# Designing a minibinder against an actinomycete NAD(P)H-binding protein

The target was an NAD(P)H-binding protein from Actinomycetes, possibly just one domain of it: MKADVHDPDSMSSALAGSSVILSGLGIAGGDDPGALAAGARSVIAARPRLVVWLGAYGTGRSAPAAGVLTRNLLRMLGPQLADKVAADTIVLDAGGIVFHAGPLSNGALSATRRAVGLDRAPRRPFPARVSRATVAALMLDEAENPGEPGTIRIPLQR

The starting binder had 66 residues: MKKKNYAIVLGENGKPVPALILKFVVEDGKISIIEWSAEDENELSELIRLFAKLVIEEMKRRLKEQ

Modelled complex:
Amino acid sequence: MKADVHDPDSMSSALAGSSVILSGLGIAGGDDPGALAAGARSVIAARPRLVVWLGAYGTGRSAPAAGVLTRNLLRMLGPQLADKVAADTIVLDAGGIVFHAGPLSNGALSATRRAVGLDRAPRRPFPARVSRATVAALMLDEAENPGEPGTIRIPLQR
Amino acid sequence: MKKKNYAIVLGENGKPVPALILKFVVEDGKISIIEWSAEDENELSELIRLFAKLVIEEMKRRLKEQ
Repeated sequence: MKADVHDPDSMSSALAGSSVILSGLGIAGGDDPGALAAGARSVIAARPRLVVWLGAYGTGRSAPAAGVLTRNLLRMLGPQLADKVAADTIVLDAGGIVFHAGPLSNGALSATRRAVGLDRAPRRPFPARVSRATVAALMLDEAENPGEPGTIRIPLQR
Repeated sequence: MKKKNYAIVLGENGKPVPALILKFVVEDGKISIIEWSAEDENELSELIRLFAKLVIEEMKRRLKEQ
């Protein structure tokens, strides 16, 4: 099913009846500023019981954990960075859970995987890679046993 | 056993517009995909299809372990 994040009625129709929304929309790119925030508003407007949103490590509230090089590279996104931060804020303010992942790989599901809060995030000059399978599993962990609402998780391979 | 209605939301071809929405239900230890077809799979980018597939496969794995 396809919907347009700039068309609230199309999003509402597509998301109707969903109690848990798992969103990877926050890692989308392109030159459509405001699209991520619009998507976040539509997801919350569908009134799910839980939203688990995938965003980028080093943006917004995870920026202090990122190294100087990572923060400088992310600033090159310009309006796209602001849109990512706005989308995350919408989800967090609504009580959703936001995952801030480093670079995604197609590696195996980690047996030693963990999701940590911002206060325990490793401080690194470069964000650690994490497999898509591992992120999917950690987001499902949160969906099945939600932690504190309105908080950020850092998915770690190890 | 409680029924849970899930939606997976992704951007097509890594872009936020259009949004691609896949719905599935977990009820009585079984998963049913509501809004996914073979034709819809052919329309998805490889990266988007992979993430949605990984979520579905992980849910299936967990249901088997119960």

In the starting model, the binder's first strand paired with target residues S19 to G24, and its second strand with target M1 to A3. Its second helix lay against the target helix spanning R132 to E144. All structures and outcomes here were computed, with no experiment behind them.

1. Taken on its own, L to V at position 10 appeared neutral for predicted binding. Leucine on the binder's first strand had rested on target G24, while valine only grazed target L25. The lead was unchanged, suggesting that this contact mattered little.

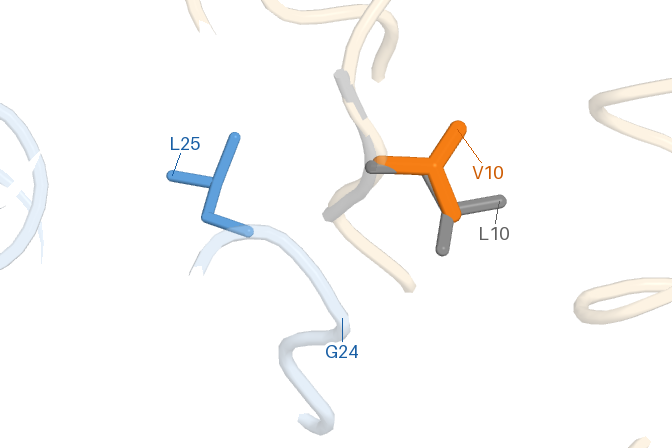
L to V at position 10 near target G24 and L25, with the old side chain gray, the new one orange and target residues blue. Dashes in these pictures mark polar contacts in a single prediction; the text goes by what most predictions agree on, which may be fewer bonds.

2. I to R at position 8 made the binder far less sticky in the prediction, with no reliable placement on the target. Isoleucine had only brushed target L22, but it sat between binder A7 and V9, both paired with the target's backbone. A long, charged side chain may have disrupted that strand.

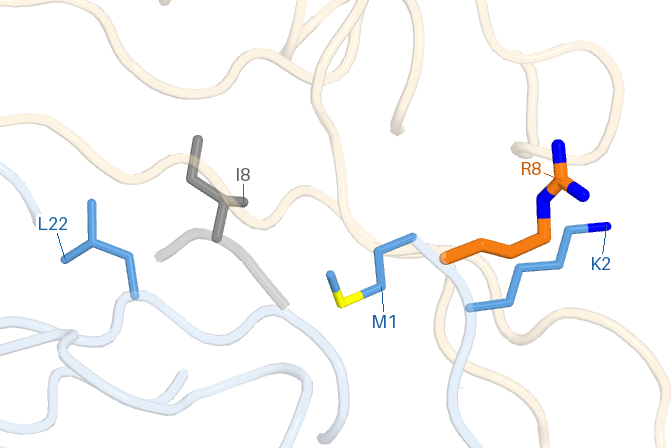
I to R at position 8, overlaid on the earlier design's pose, with target M1, K2 and L22.

3. The prediction placed M to N at position 59 level with the current lead, which stayed. Methionine on the second helix had touched target L140, whereas asparagine found no lasting partner. Binder L54 and V55 lost contacts while K4 and Y6 gained some, perhaps in compensation.

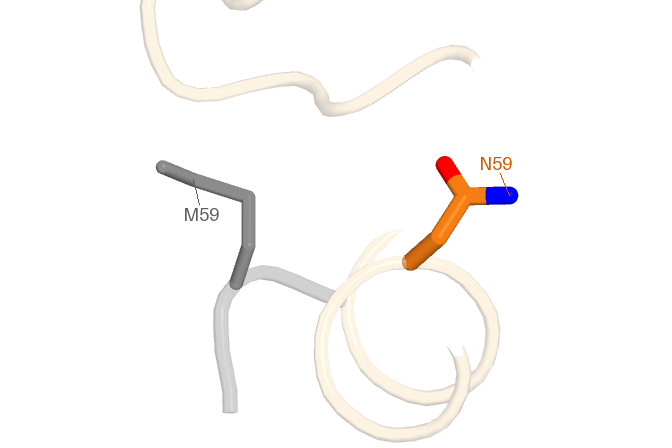
M to N at position 59, with the old binder overlaid on the new pose.

4. Taken together, Y to M at position 6, L to S at 10 and L to Q at 20 appeared to weaken predicted binding. The original strand residues had contacted target V20, G24 and K2, respectively. The candidate could not be placed confidently, and no single mutation could be blamed.

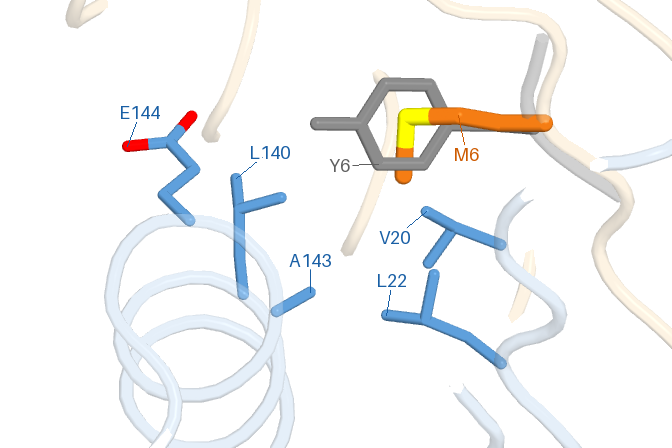
Y to M at position 6, with target V20, L22, L140, A143 and E144.

5. I to D at position 48 made the binder stickier in the model, and this candidate became the current lead. Neither residue at this second-helix position held a consistent contact with the target, so the contacts did not explain the gain.

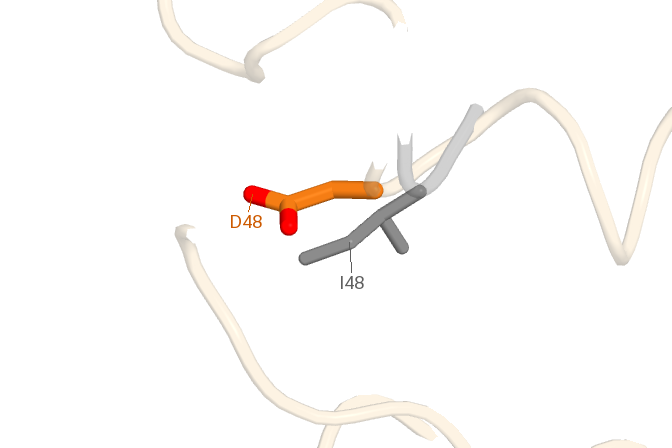
I to D at position 48, with no target residue near enough to draw.

6. A to L at position 7, V to I at 9 and E to I at 58 ranked far below the current lead in predicted binding, with no dependable pose. Binder A7 and V9 had formed backbone hydrogen bonds with target V20, L22 and G24, and binder E58 had rested on target A137 and L140. Extra bulk may have crowded the paired strand, though the helix mutation could also have contributed.

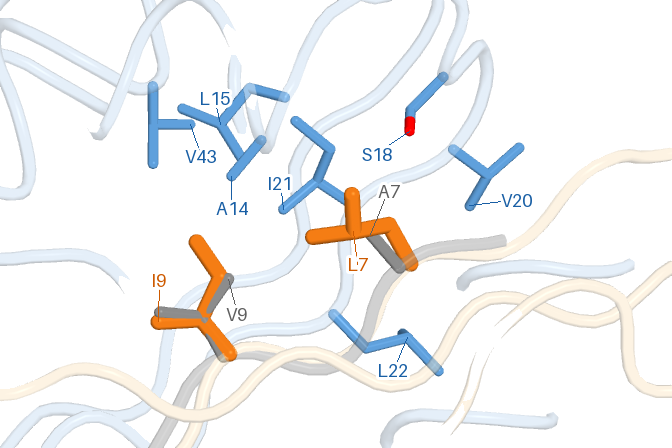
A to L at position 7 and V to I at 9, with target residues including L15, V20, I21 and L22.

7. By itself, K to M at position 4 appeared neutral for predicted binding, and the lead stayed. Lysine on the first strand had sat near the like-charged target R49, while methionine settled against target V20. Any benefit may have been offset as binder N5 lost a hydrogen bond to target S19 and binder L47 left target R132.

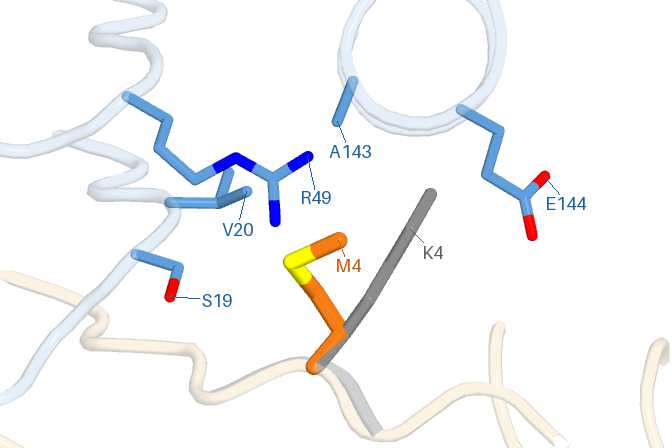
K to M at position 4, with target S19, V20, R49, A143 and E144.

8. E to R at position 35 left the binder about as sticky in the model and was not kept. Glutamate on the third strand had touched target M1, and arginine made no persistent contact, so that touch seemed dispensable.

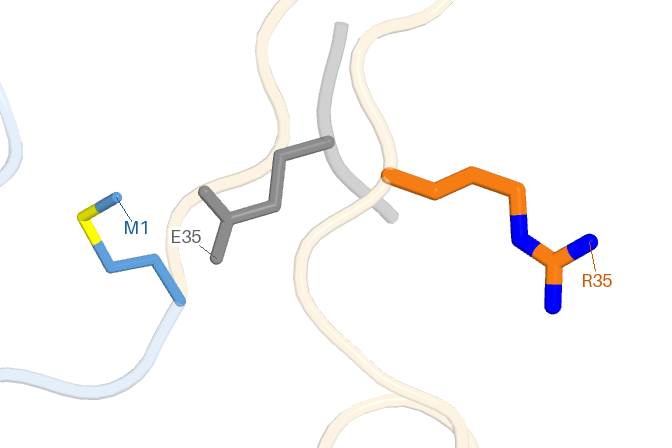
E to R at position 35, beside target M1.

9. The prediction placed V to I at position 55 above the current lead, and it was carried forward. Valine on the second helix had reached only target A136 in that lead. Isoleucine also reached target L22 and L140, and binder F51 gained a contact with target L54. One extra carbon probably filled the hydrophobic space between the target's strand and helix more fully.

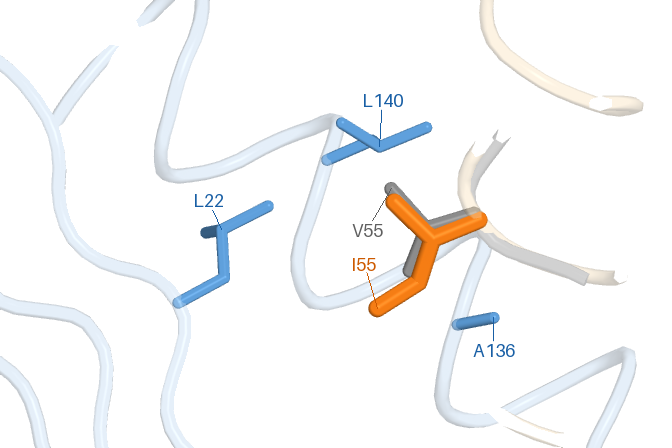
V to I at position 55, with target L22, A136 and L140.

10. As a group, K to E at position 4, Y to W at 6 and A to V at 7 appeared to disfavor binding in the model. Glutamate turned the repulsion with target R49 into a salt bridge, tryptophan added target A143 to the V20 contact, and valine touched target S18 while keeping the backbone pairing. However, binder I55 lost target L22, and binder N5 traded a hydrogen bond to target S19 for one to G17. The larger side chains may have shifted the fit.

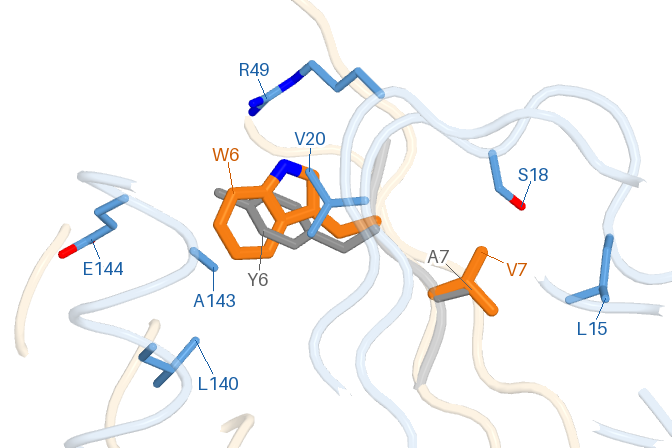
A to V at position 7 and Y to W at 6, with target residues including S18, V20 and A143.

11. D to Y at position 40 made the binder no more or less sticky in the prediction, so the lead stood. Aspartate on the first helix had no regular partner, and tyrosine merely skimmed target M1. Binder E43 lost its salt bridge to target K2 at no evident cost.

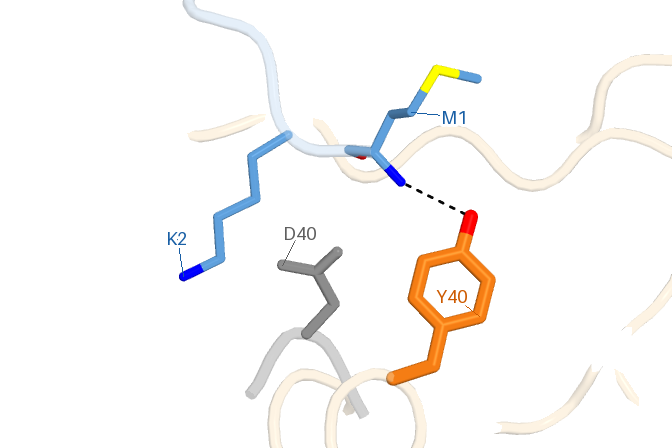
D to Y at position 40, near target M1 and K2.

12. A to M at position 19 fell below the current lead in predicted binding. Like alanine, methionine on the second strand paired with the backbone of target A3 and touched target M11. It also reached target V5 and L25, but binder V9 lost its hold on L25. The longer side chain probably competed for occupied space.

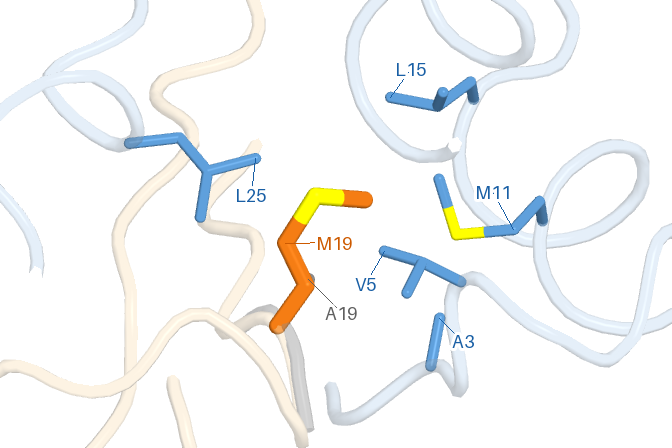
A to M at position 19, with target A3, V5, M11, L15 and L25.

13. Taken together, K to I at position 4, I to V at 55 and M to K at 59 appeared neutral for predicted binding and were not kept. Isoleucine left the like-charge pairing with target R49 behind but scarcely met target S19 and V20. Valine gave up target L22 and L140, while lysine kept L140 and added a salt bridge to target E144. Gains and losses may have cancelled.

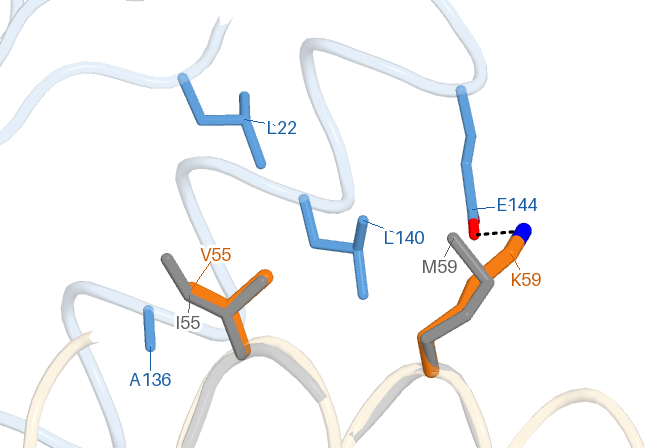
I to V at position 55 and M to K at 59, with target L22, A136, L140 and E144.

14. N to P at position 5, V to A at 17 and L to E at 47 made the binder far stickier in the model, giving a new lead. Proline kept the backbone pairing with target S19 and V20 and nestled against target G17 and S19. Alanine in the loop brushed fewer target residues than valine had. Glutamate, like leucine, lay against target R132, whose charge it may suit better. Binder L10, D40 and L50 also gained contacts, but no mutation could be credited alone.

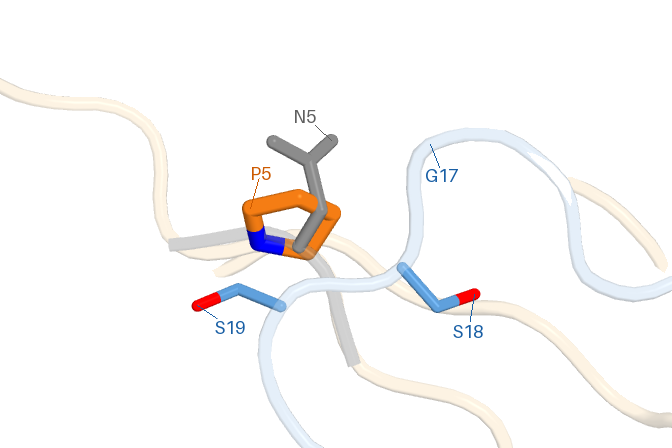
N to P at position 5, with target G17, S18 and S19.

15. The prediction put E to K at position 58 below the current lead. Lysine kept the contacts with target A137 and L140 and formed a salt bridge to target D141, but brought positive charge near target R113. That repulsion, along with binder L54 losing target R132, may have outweighed the new interactions.

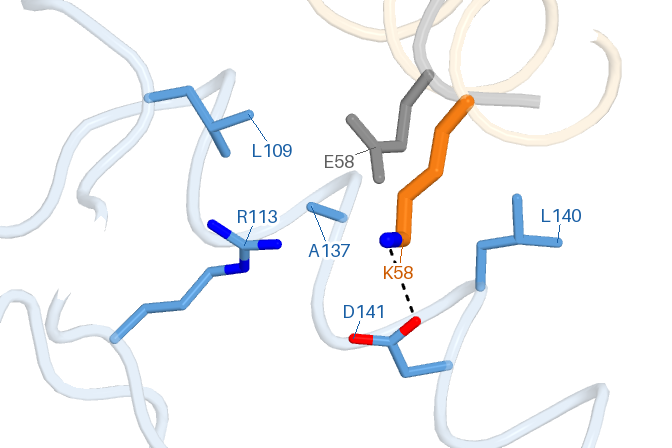
E to K at position 58, with target L109, R113, A137, L140 and D141.

16. Together, P to D at position 5, N to S at 42 and I to V at 55 appeared to weaken predicted binding greatly. Aspartate kept the strand pairing and added a hydrogen bond to target S19, but lost proline's packing against target G17 and S19. Valine lost target L22, and position 42 had no stable contact either way. The lost packing was a plausible cause, though nothing isolated it.

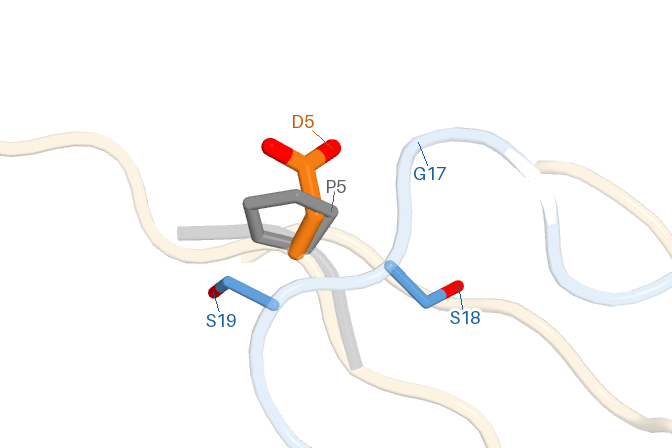
P to D at position 5, with target G17, S18 and S19.

17. A to R at position 19 left the binder far less sticky in the model. Arginine kept neither the backbone pairing with target A3 nor the contact with target M11, and binder P16 and P18 shifted to new partners. As with methionine, a long side chain seemed to fit poorly, and charge probably made matters worse.

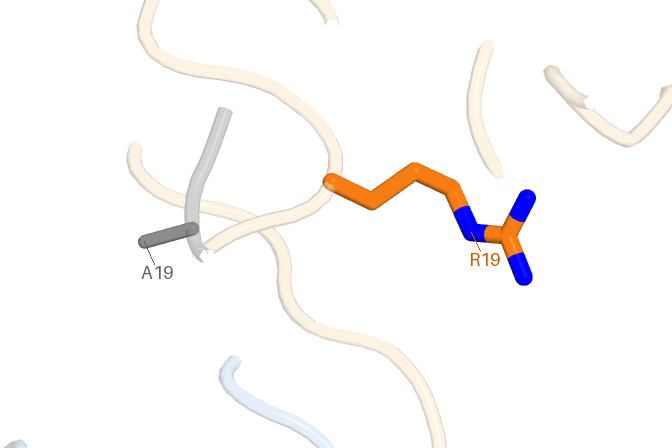
A to R at position 19, with the old binder overlaid on the new pose.

18. Y to A at position 6, G to Y at 11 and E to W at 58 ranked far below the current lead in predicted binding, and the pose was uncertain. Alanine removed the ring that had covered target V20 and L22. Tyrosine added bulk near target L25, and tryptophan did so near target A137 and L140. Any of these could have upset the fit.

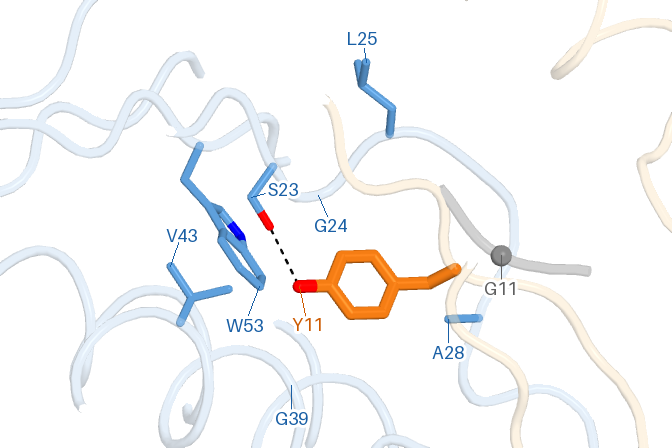
G to Y at position 11, with target residues including S23, G24, L25 and A28.

19. In combination, Y to Q at position 6, A to K at 7 and I to L at 55 appeared to disfavor binding strongly in the model, and the binder adopted a different pose. Both first-strand positions lost their hold on target V20 and L22. Leucine kept target A136 and L140 but met I21 instead of L22. Polar side chains likely suited this hydrophobic strand poorly, though none was tested alone.

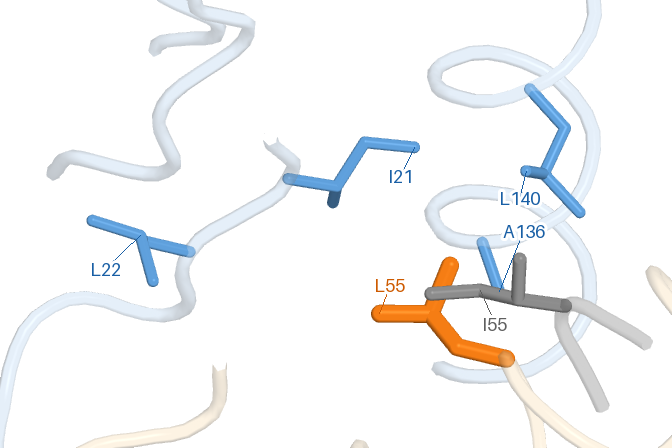
I to L at position 55, with target I21, L22, A136 and L140.

The best design was candidate 14, with a confidently modelled interface and predicted binding far better than the start. It carried N to P at position 5, V to A at 17, L to E at 47, I to D at 48 and V to I at 55.

Its sequence was: MKKKPYAIVLGENGKPAPALILKFVVEDGKISIIEWSAEDENELSEEDRLFAKLIIEEMKRRLKEQ

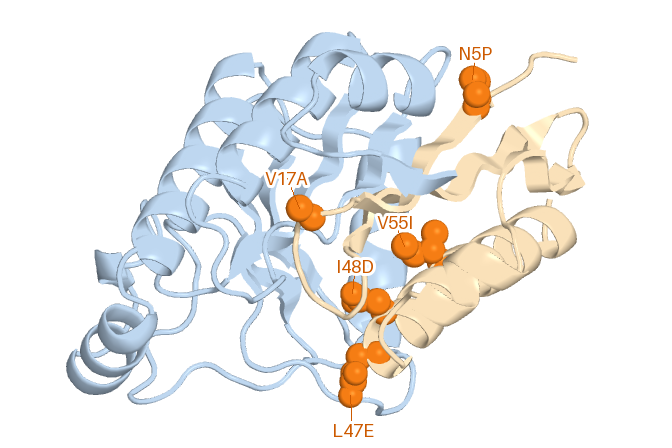
The final complex, with the target pale blue, the binder pale orange and side chains that differ from the start as orange spheres.

Overall, the predictions favored backbone pairing along two stretches of the target: binder positions 5, 7 and 9 with target S19 to G24, and binder positions 19 and 21 with target A3 and M1. They preferred a small alanine at binder position 19 and isoleucine over arginine at 8. Proline at 5, tyrosine at 6, alanine at 7 and valine at 9 belonged to the best design, though their effects were never separated.

Against the target's helix, the models favored hydrophobic packing from binder F51, L54 and especially I55, with glutamate rather than lysine at 58 and binder R62 bridging to target D141 and E144. Aspartate at binder position 48 helped for unclear reasons, while positions 4, 10, 35, 40 and 59 each tolerated a change. The predictions argued against long or charged side chains at binder positions 8 and 19, extra positive charge near target R113, and added contacts that displaced existing ones.